The target was a protein from Acidobacteriota that contains an N-acetyltransferase domain.

Target sequence: MSSMSAIAYRQACKSDIPAMARLRSLEWGEENYWRNRIDGYMDCKFHPQHGLKQRVVFVAVQTNFMVGFVAGHLTRRNDCDGELEWINVIPSRRGSGVALELLRRLAEWFAEHGARRICVDVDPANTAARRFYTKHGAGDLNRHWLVWDDISVVLAS

Starting binder, a 124-residue nanobody: EVQLVESGGGLVRAGGSLRLSCAASLRFSISGFVYAGWFRQDPGKEREFVAAIRLRKGSTSYPDSVKGRFTISKDNARNAVYLQMNNLKPEDTAVYYCAVTEKHSFDRDYIDYWGQGTQVTVSS

Co-folded model of the target and the binder:
Amino acid sequence: MSSMSAIAYRQACKSDIPAMARLRSLEWGEENYWRNRIDGYMDCKFHPQHGLKQRVVFVAVQTNFMVGFVAGHLTRRNDCDGELEWINVIPSRRGSGVALELLRRLAEWFAEHGARRICVDVDPANTAARRFYTKHGAGDLNRHWLVWDDISVVLAS
Amino acid sequence: EVQLVESGGGLVRAGGSLRLSCAASLRFSISGFVYAGWFRQDPGKEREFVAAIRLRKGSTSYPDSVKGRFTISKDNARNAVYLQMNNLKPEDTAVYYCAVTEKHSFDRDYIDYWGQGTQVTVSS
Repeated sequence: MSSMSAIAYRQACKSDIPAMARLRSLEWGEENYWRNRIDGYMDCKFHPQHGLKQRVVFVAVQTNFMVGFVAGHLTRRNDCDGELEWINVIPSRRGSGVALELLRRLAEWFAEHGARRICVDVDPANTAARRFYTKHGAGDLNRHWLVWDDISVVLAS
Repeated sequence: EVQLVESGGGLVRAGGSLRLSCAASLRFSISGFVYAGWFRQDPGKEREFVAAIRLRKGSTSYPDSVKGRFTISKDNARNAVYLQMNNLKPEDTAVYYCAVTEKHSFDRDYIDYWGQGTQVTVSS
């Protein structure tokens, strides 16, 4: 049995920021932008509107190499209790269950904070992200927001 | 922290033109956002959408009240967004706010950062 295949899931620390920024920049934007943005998010210095201070970032790491991360926070936005801010997985691990496990960790955190109704903003053209969310229990709120009426459905699978 | 600084406002006669500029702080590139754009506000009223640009795609949008008269553009090298306002009318008088967001809608409720505002006054 090789331990090299094990992925560790934990809360992020500041030293994880460069790797998270690289993952964000694979989608769009520069690494320096994302370093500052994620740092400010973790320090509660960057918004968003209606967002509350309670927030969390989880990372997925294999042998000191980051394979994914997820971030979310409590909110008053969209008559919701929480918001999924970011979820990213390296291309070679997409479809392998890393995103789902990250989402489960975030769902547990929301549940611990009394948050059930969770929203996520997604580009209407990003069919892969929309499929992932709807496969795991999200429904349409409007053109670019999806919602879990109760995020605990993610934990039941 | 992101800081947006507007400039280019002022007093102008009806029919005239102004060009507003919005520069983001050195810590952030505006290209890291999904949308940038402009809102305006009369005293005692809510901010009204004026113009938006989808930063990665370049597409723009305007309400009918300014379409054909106002043009939004970006300059990534200067880390700035501009609003060219032509054929100004007295009803264009307002405080103009630069705004940016990472959300996929340019809506007042989904703006991540606002500028401090610049006054535009159009005299008849």

The site on the target included aromatic residues (W28, Y33, F46, H144, W145), acidic ones (E83, E85, D121, D123), the basic R37 and R77, and a polar loop around Q49. All structures and binding outcomes were computational estimates, not measurements. Each design made one replacement in the parent, the best binder up to that point. Residues are numbered sequentially along each chain.

## Design 1: R108S

R108, in the binder's CDR3, made a hydrogen bond to target Q49 through its backbone. In simulations of the complex, the R108S variant was predicted to bind about as favorably as the parent and was not kept. Serine made the same backbone bond, suggesting that the long, charged side chain added little.

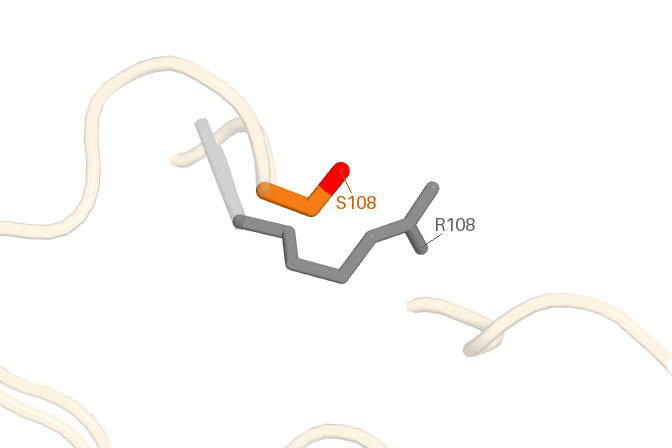
R108S, with the old side chain gray and the new one orange; target residues, blue elsewhere, are too distant to appear. Each close-up shows one of several predicted models, with close polar atoms joined by dashes; some don't hold up in repeat predictions, and the text doesn't count them.

## Design 2: R27L

Leucine replaced R27 in CDR1, whose backbone bonded to target N36. Predicted binding was on par with the parent, which stayed in place. The bond survived, as expected of a contact that needs no particular side chain.

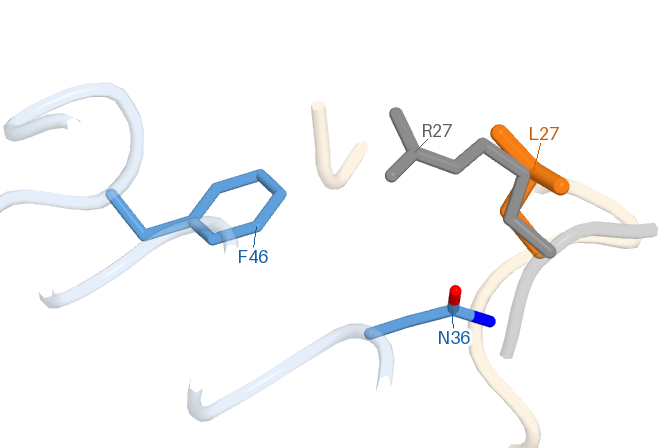
R27L beside target N36 and F46.

## Design 3: F28L

F28 in CDR1 rested against target Y33, N36 and F46. With F28L, computed affinity held steady, and the parent was retained. Leucine reached the same residues plus target R37, so a smaller aliphatic group apparently could stand in for the ring.

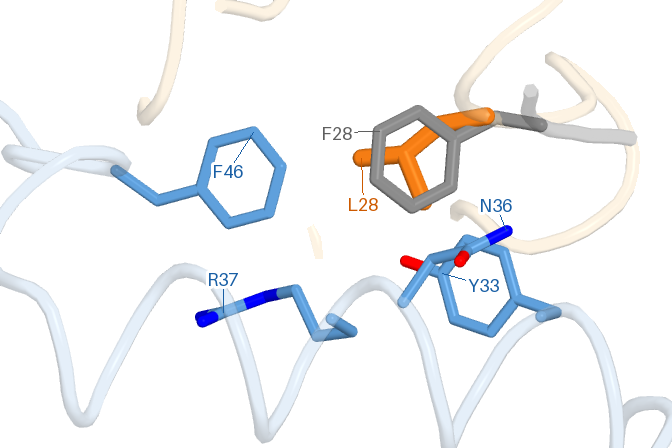
F28L among target Y33, N36, R37 and F46.

## Design 4: G32V

G32 in CDR1 made a backbone hydrogen bond to target Y33. The G32V variant was predicted to bind more favorably and became the parent.

Valine traded that bond for packing against target W28 and Y33, whose rings probably suited its branched, nonpolar side chain. Changes elsewhere may also have contributed: binder D109 left target Q49 for H50 and R77, while target F46 lost contact with binder F28 and gained it with D112.

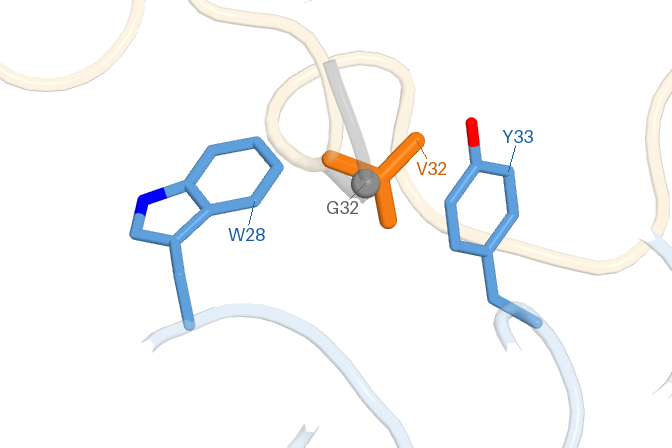
G32V beside target W28 and Y33.

## Design 5: Y110D

Aspartate replaced Y110 in CDR3, which lay against target R77, N78 and W145 and hydrogen-bonded to N78. The variant was predicted to bind on par with the parent and was set aside.

D110 formed a salt bridge with target R77 and hydrogen bonds to H144 and W145. However, the binder shifted, and its K103 lost a salt bridge to target E85. Gains and losses may have cancelled.

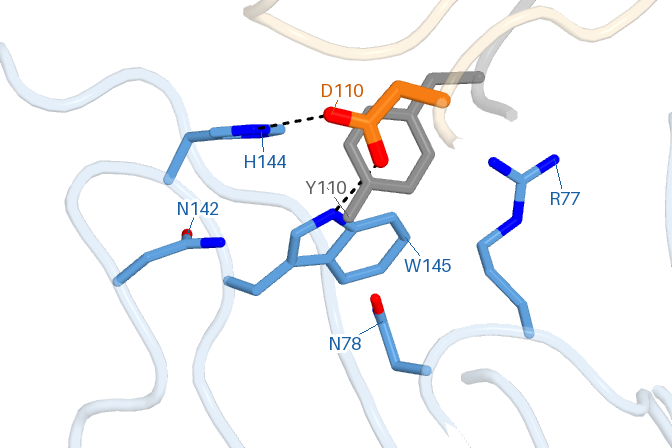
Y110D among target R77, N78, H144 and W145.

## Design 6: R56K

R56 in CDR2 leaned on target W28. When the binder carried R56K, modelled affinity stayed level, and the parent stood. Lysine kept the contact, presumably because either long, cationic side chain can lie along an indole ring.

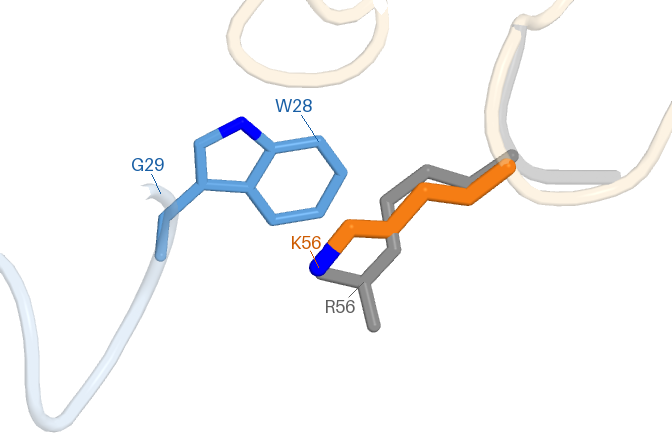
R56K beside target W28 and G29.

## Design 7: F28D

Binder F28 now touched target N32 and Y33. In simulations, the F28D variant was predicted to bind about as favorably as the parent and was not adopted. Aspartate stayed against target Y33 and hydrogen-bonded to its backbone, perhaps offsetting the like charge of nearby target E30. Again the ring seemed dispensable.

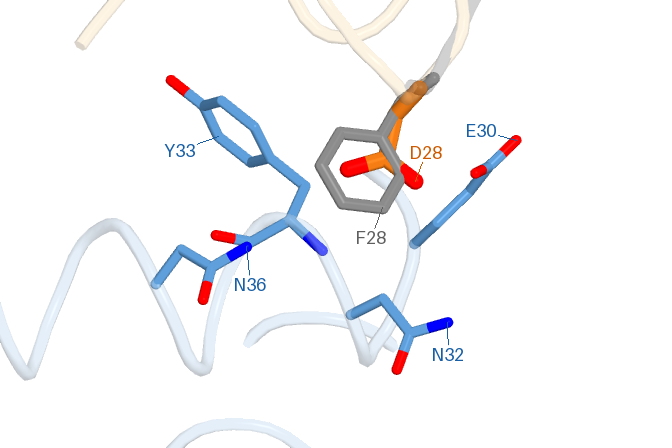
F28D among target E30, N32, Y33 and N36.

## Design 8: F33L

Leucine replaced F33 in CDR1, which only grazed target W28 and Y33. Predicted binding was weaker than the parent's, and the design was dropped.

Leucine's contacts were equally faint and did not explain the result. Binder D109 switched from target H50 to Q49, and binder I111 lost its backbone bond to Q49, so the phenylalanine may have helped position CDR3.

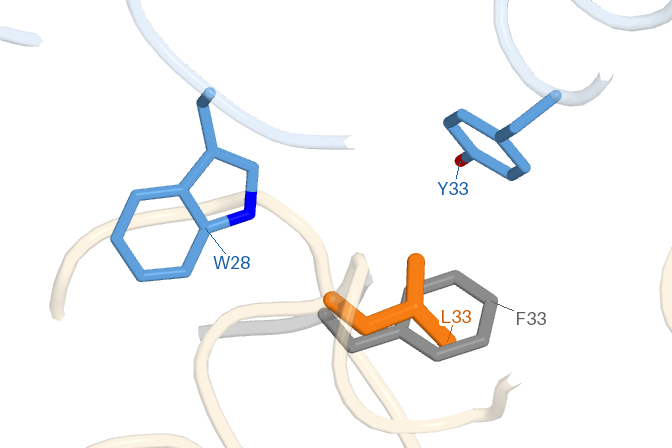
F33L near target W28 and Y33.

## Design 9: S105G

S105 in CDR3 sat against target H144. With S105G, computed affinity rose, and the replacement joined G32V in the parent.

Glycine had little contact with target H144, but binder H104 and Y110 now packed against it, H104 giving up a backbone bond to it. Removing the side chain may have given the loop room or flexibility to settle around the histidine.

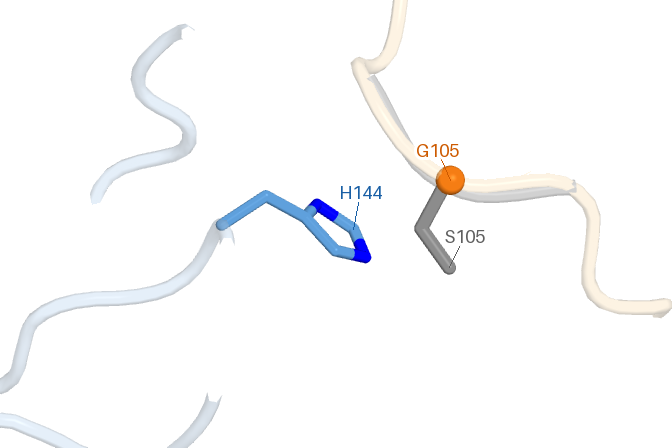
S105G beside target H144.

## Design 10: S31F

S31 in CDR1 made only glancing contact with target W28. In the modelled complex, the S31F variant bound about as favorably as the parent and was not kept. Phenylalanine scarcely engaged W28 either, suggesting that this position was poorly placed to exploit the ring.

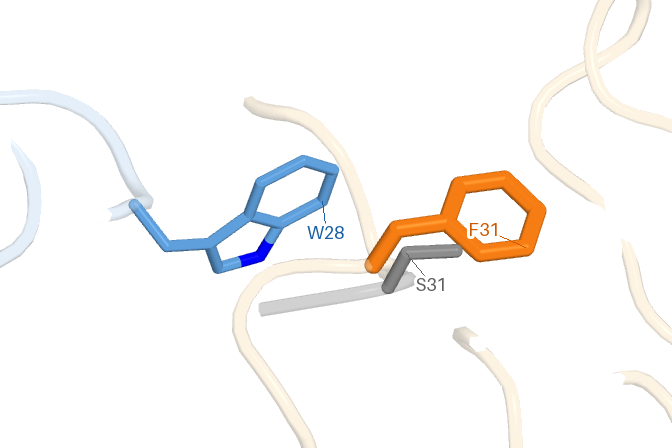
S31F near target W28.

## Design 11: V32G

This replacement restored glycine at binder V32, which packed against target Y33 and made a backbone bond to W28. The variant was predicted to bind more weakly, so valine stayed.

Glycine offered only a backbone bond to target Y33. Binder D109 also lost target H50, and binder Y110 its hydrogen bond to W145. The reversal supported the value of valine in a second background.

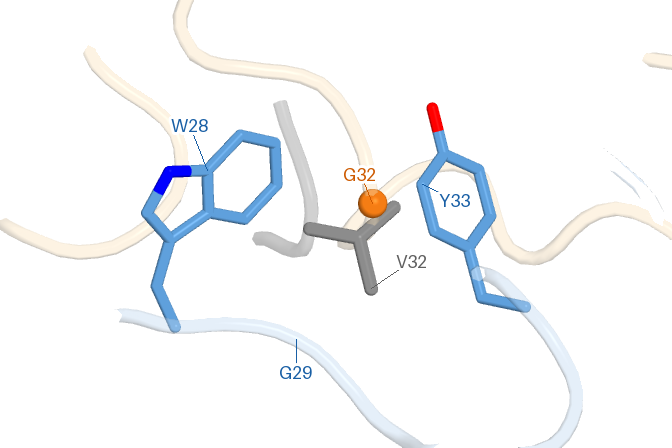
V32G beside target W28, G29 and Y33.

## Design 12: D109E

D109 in CDR3 touched and hydrogen-bonded to target H50, and its backbone bonded to R77. With D109E, expected affinity held steady, leaving the parent unchanged. The longer glutamate merely brushed target Q49, H50 and R77, which suggested that the aspartate's bonds were not essential.

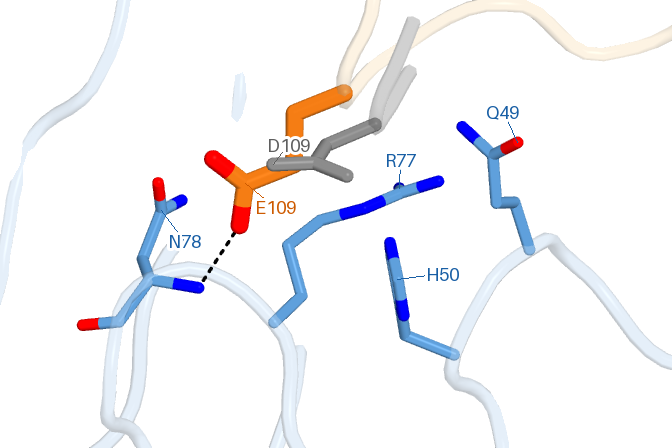
D109E near target Q49, H50, R77 and N78.

## Design 13: Y110D

Aspartate again replaced binder Y110, which now lay against target R77, H144 and W145 and hydrogen-bonded to N78 and W145. In simulations, this variant was predicted to bind more favorably, and it became the parent.

D110 hydrogen-bonded to target H144 and W145, packed against H144 and made a backbone bond to R77. A compact carboxylate is well suited to accept bonds from histidine and tryptophan NH groups. This time binder K103 also kept its salt bridge to target E85. Only S105G distinguished this design from design 5, so the glycine probably let the loop accommodate aspartate.

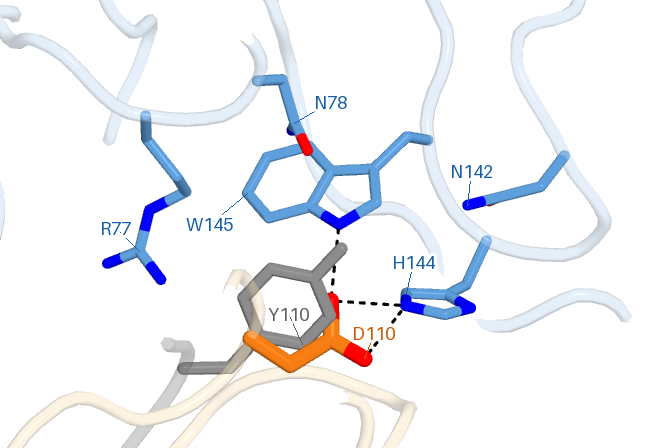
Y110D with target R77, N78, N142, H144 and W145.

## Design 14: K103W

Tryptophan replaced K103 in CDR3, which formed salt bridges with target E83 and E85 and lay against R77, D121 and W145. Predicted binding was far weaker than the parent's, and lysine was retained.

Tryptophan preserved the packing but lost both salt bridges, and binder D110 lost some contact with target R77 and H144. Pairing with the glutamates apparently outweighed any repulsion between lysine and R77, although tryptophan's bulk may also have hurt.

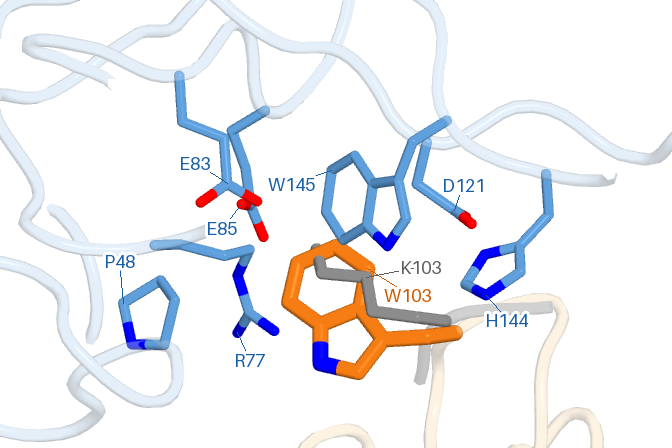
K103W among target R77, E83, E85, D121 and W145.

## Design 15: F28Y

Binder F28 contacted target N32, Y33 and N36. With F28Y, modelled affinity was about the same, and the parent was kept. Tyrosine stayed against Y33 and N36 and added a hydrogen bond to N36, which may simply have replaced a bond to water.

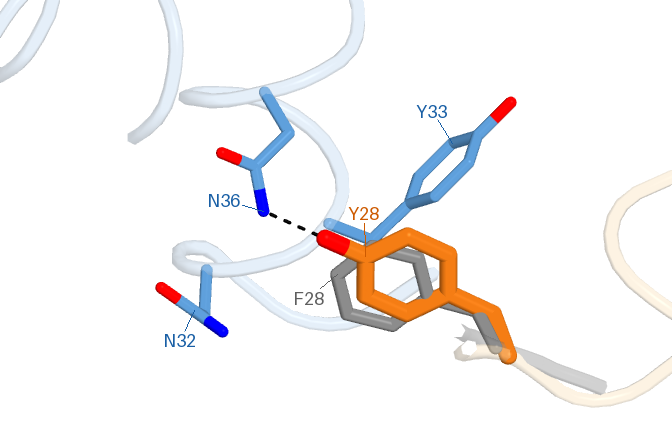
F28Y beside target N32, Y33 and N36.

## Design 16: R108A

Binder R108 now only skimmed target Q49 and H50. The R108A variant was predicted to bind about as favorably as the parent and was not adopted. Alanine made a backbone bond to Q49, as serine had, again implying that the side chain mattered little.

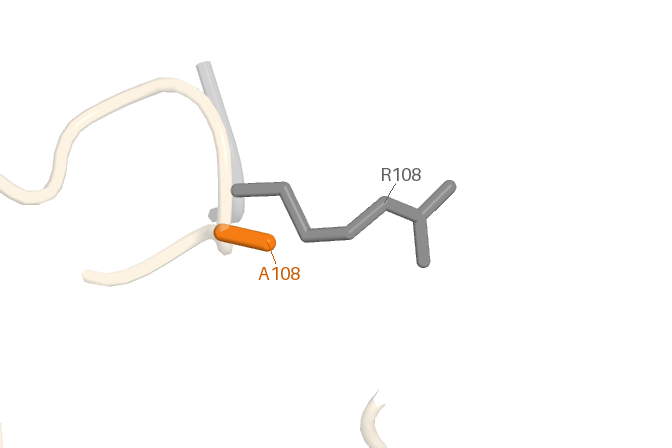
R108A, with no target residue near enough to be shown.

## The final design and its lessons

The best binder was design 13, carrying G32V, S105G and Y110D. It was predicted to bind far better than the starting nanobody, and its interface was modelled with confidence.

Final sequence: EVQLVESGGGLVRAGGSLRLSCAASLRFSISVFVYAGWFRQDPGKEREFVAAIRLRKGSTSYPDSVKGRFTISKDNARNAVYLQMNNLKPEDTAVYYCAVTEKHGFDRDDIDYWGQGTQVTVSS

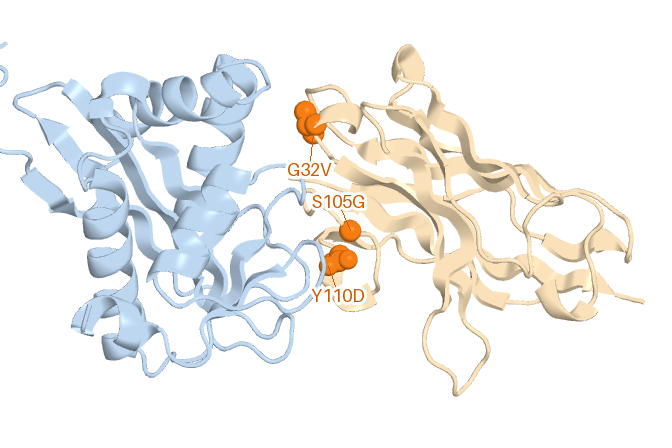
The final complex, with the target pale blue, the binder pale orange and the side chains that differ from the start as orange spheres.

The predictions favored an interface centered on CDR3. There the binder did best with a positive lysine at 103 for target E83 and E85, glycine at 105 and, alongside that glycine, aspartate at 110 for target H144 and W145. In CDR1, they favored a nonpolar valine at 32 against target W28 and Y33, and phenylalanine over leucine at 33.

Other modelled contacts went untested: binder R54 with target D123, binder E102 with target Y33 and R37, binder H104 with target D121 to D123, and binder D112 to W114 along target H47 to Q49. Binder positions 27, 28, 31, 56, 108 and 109 tolerated the replacements tried without predicted gain. The changes to avoid were glycine at 32, leucine at 33 and, above all, a bulky neutral ring in place of the charge at 103.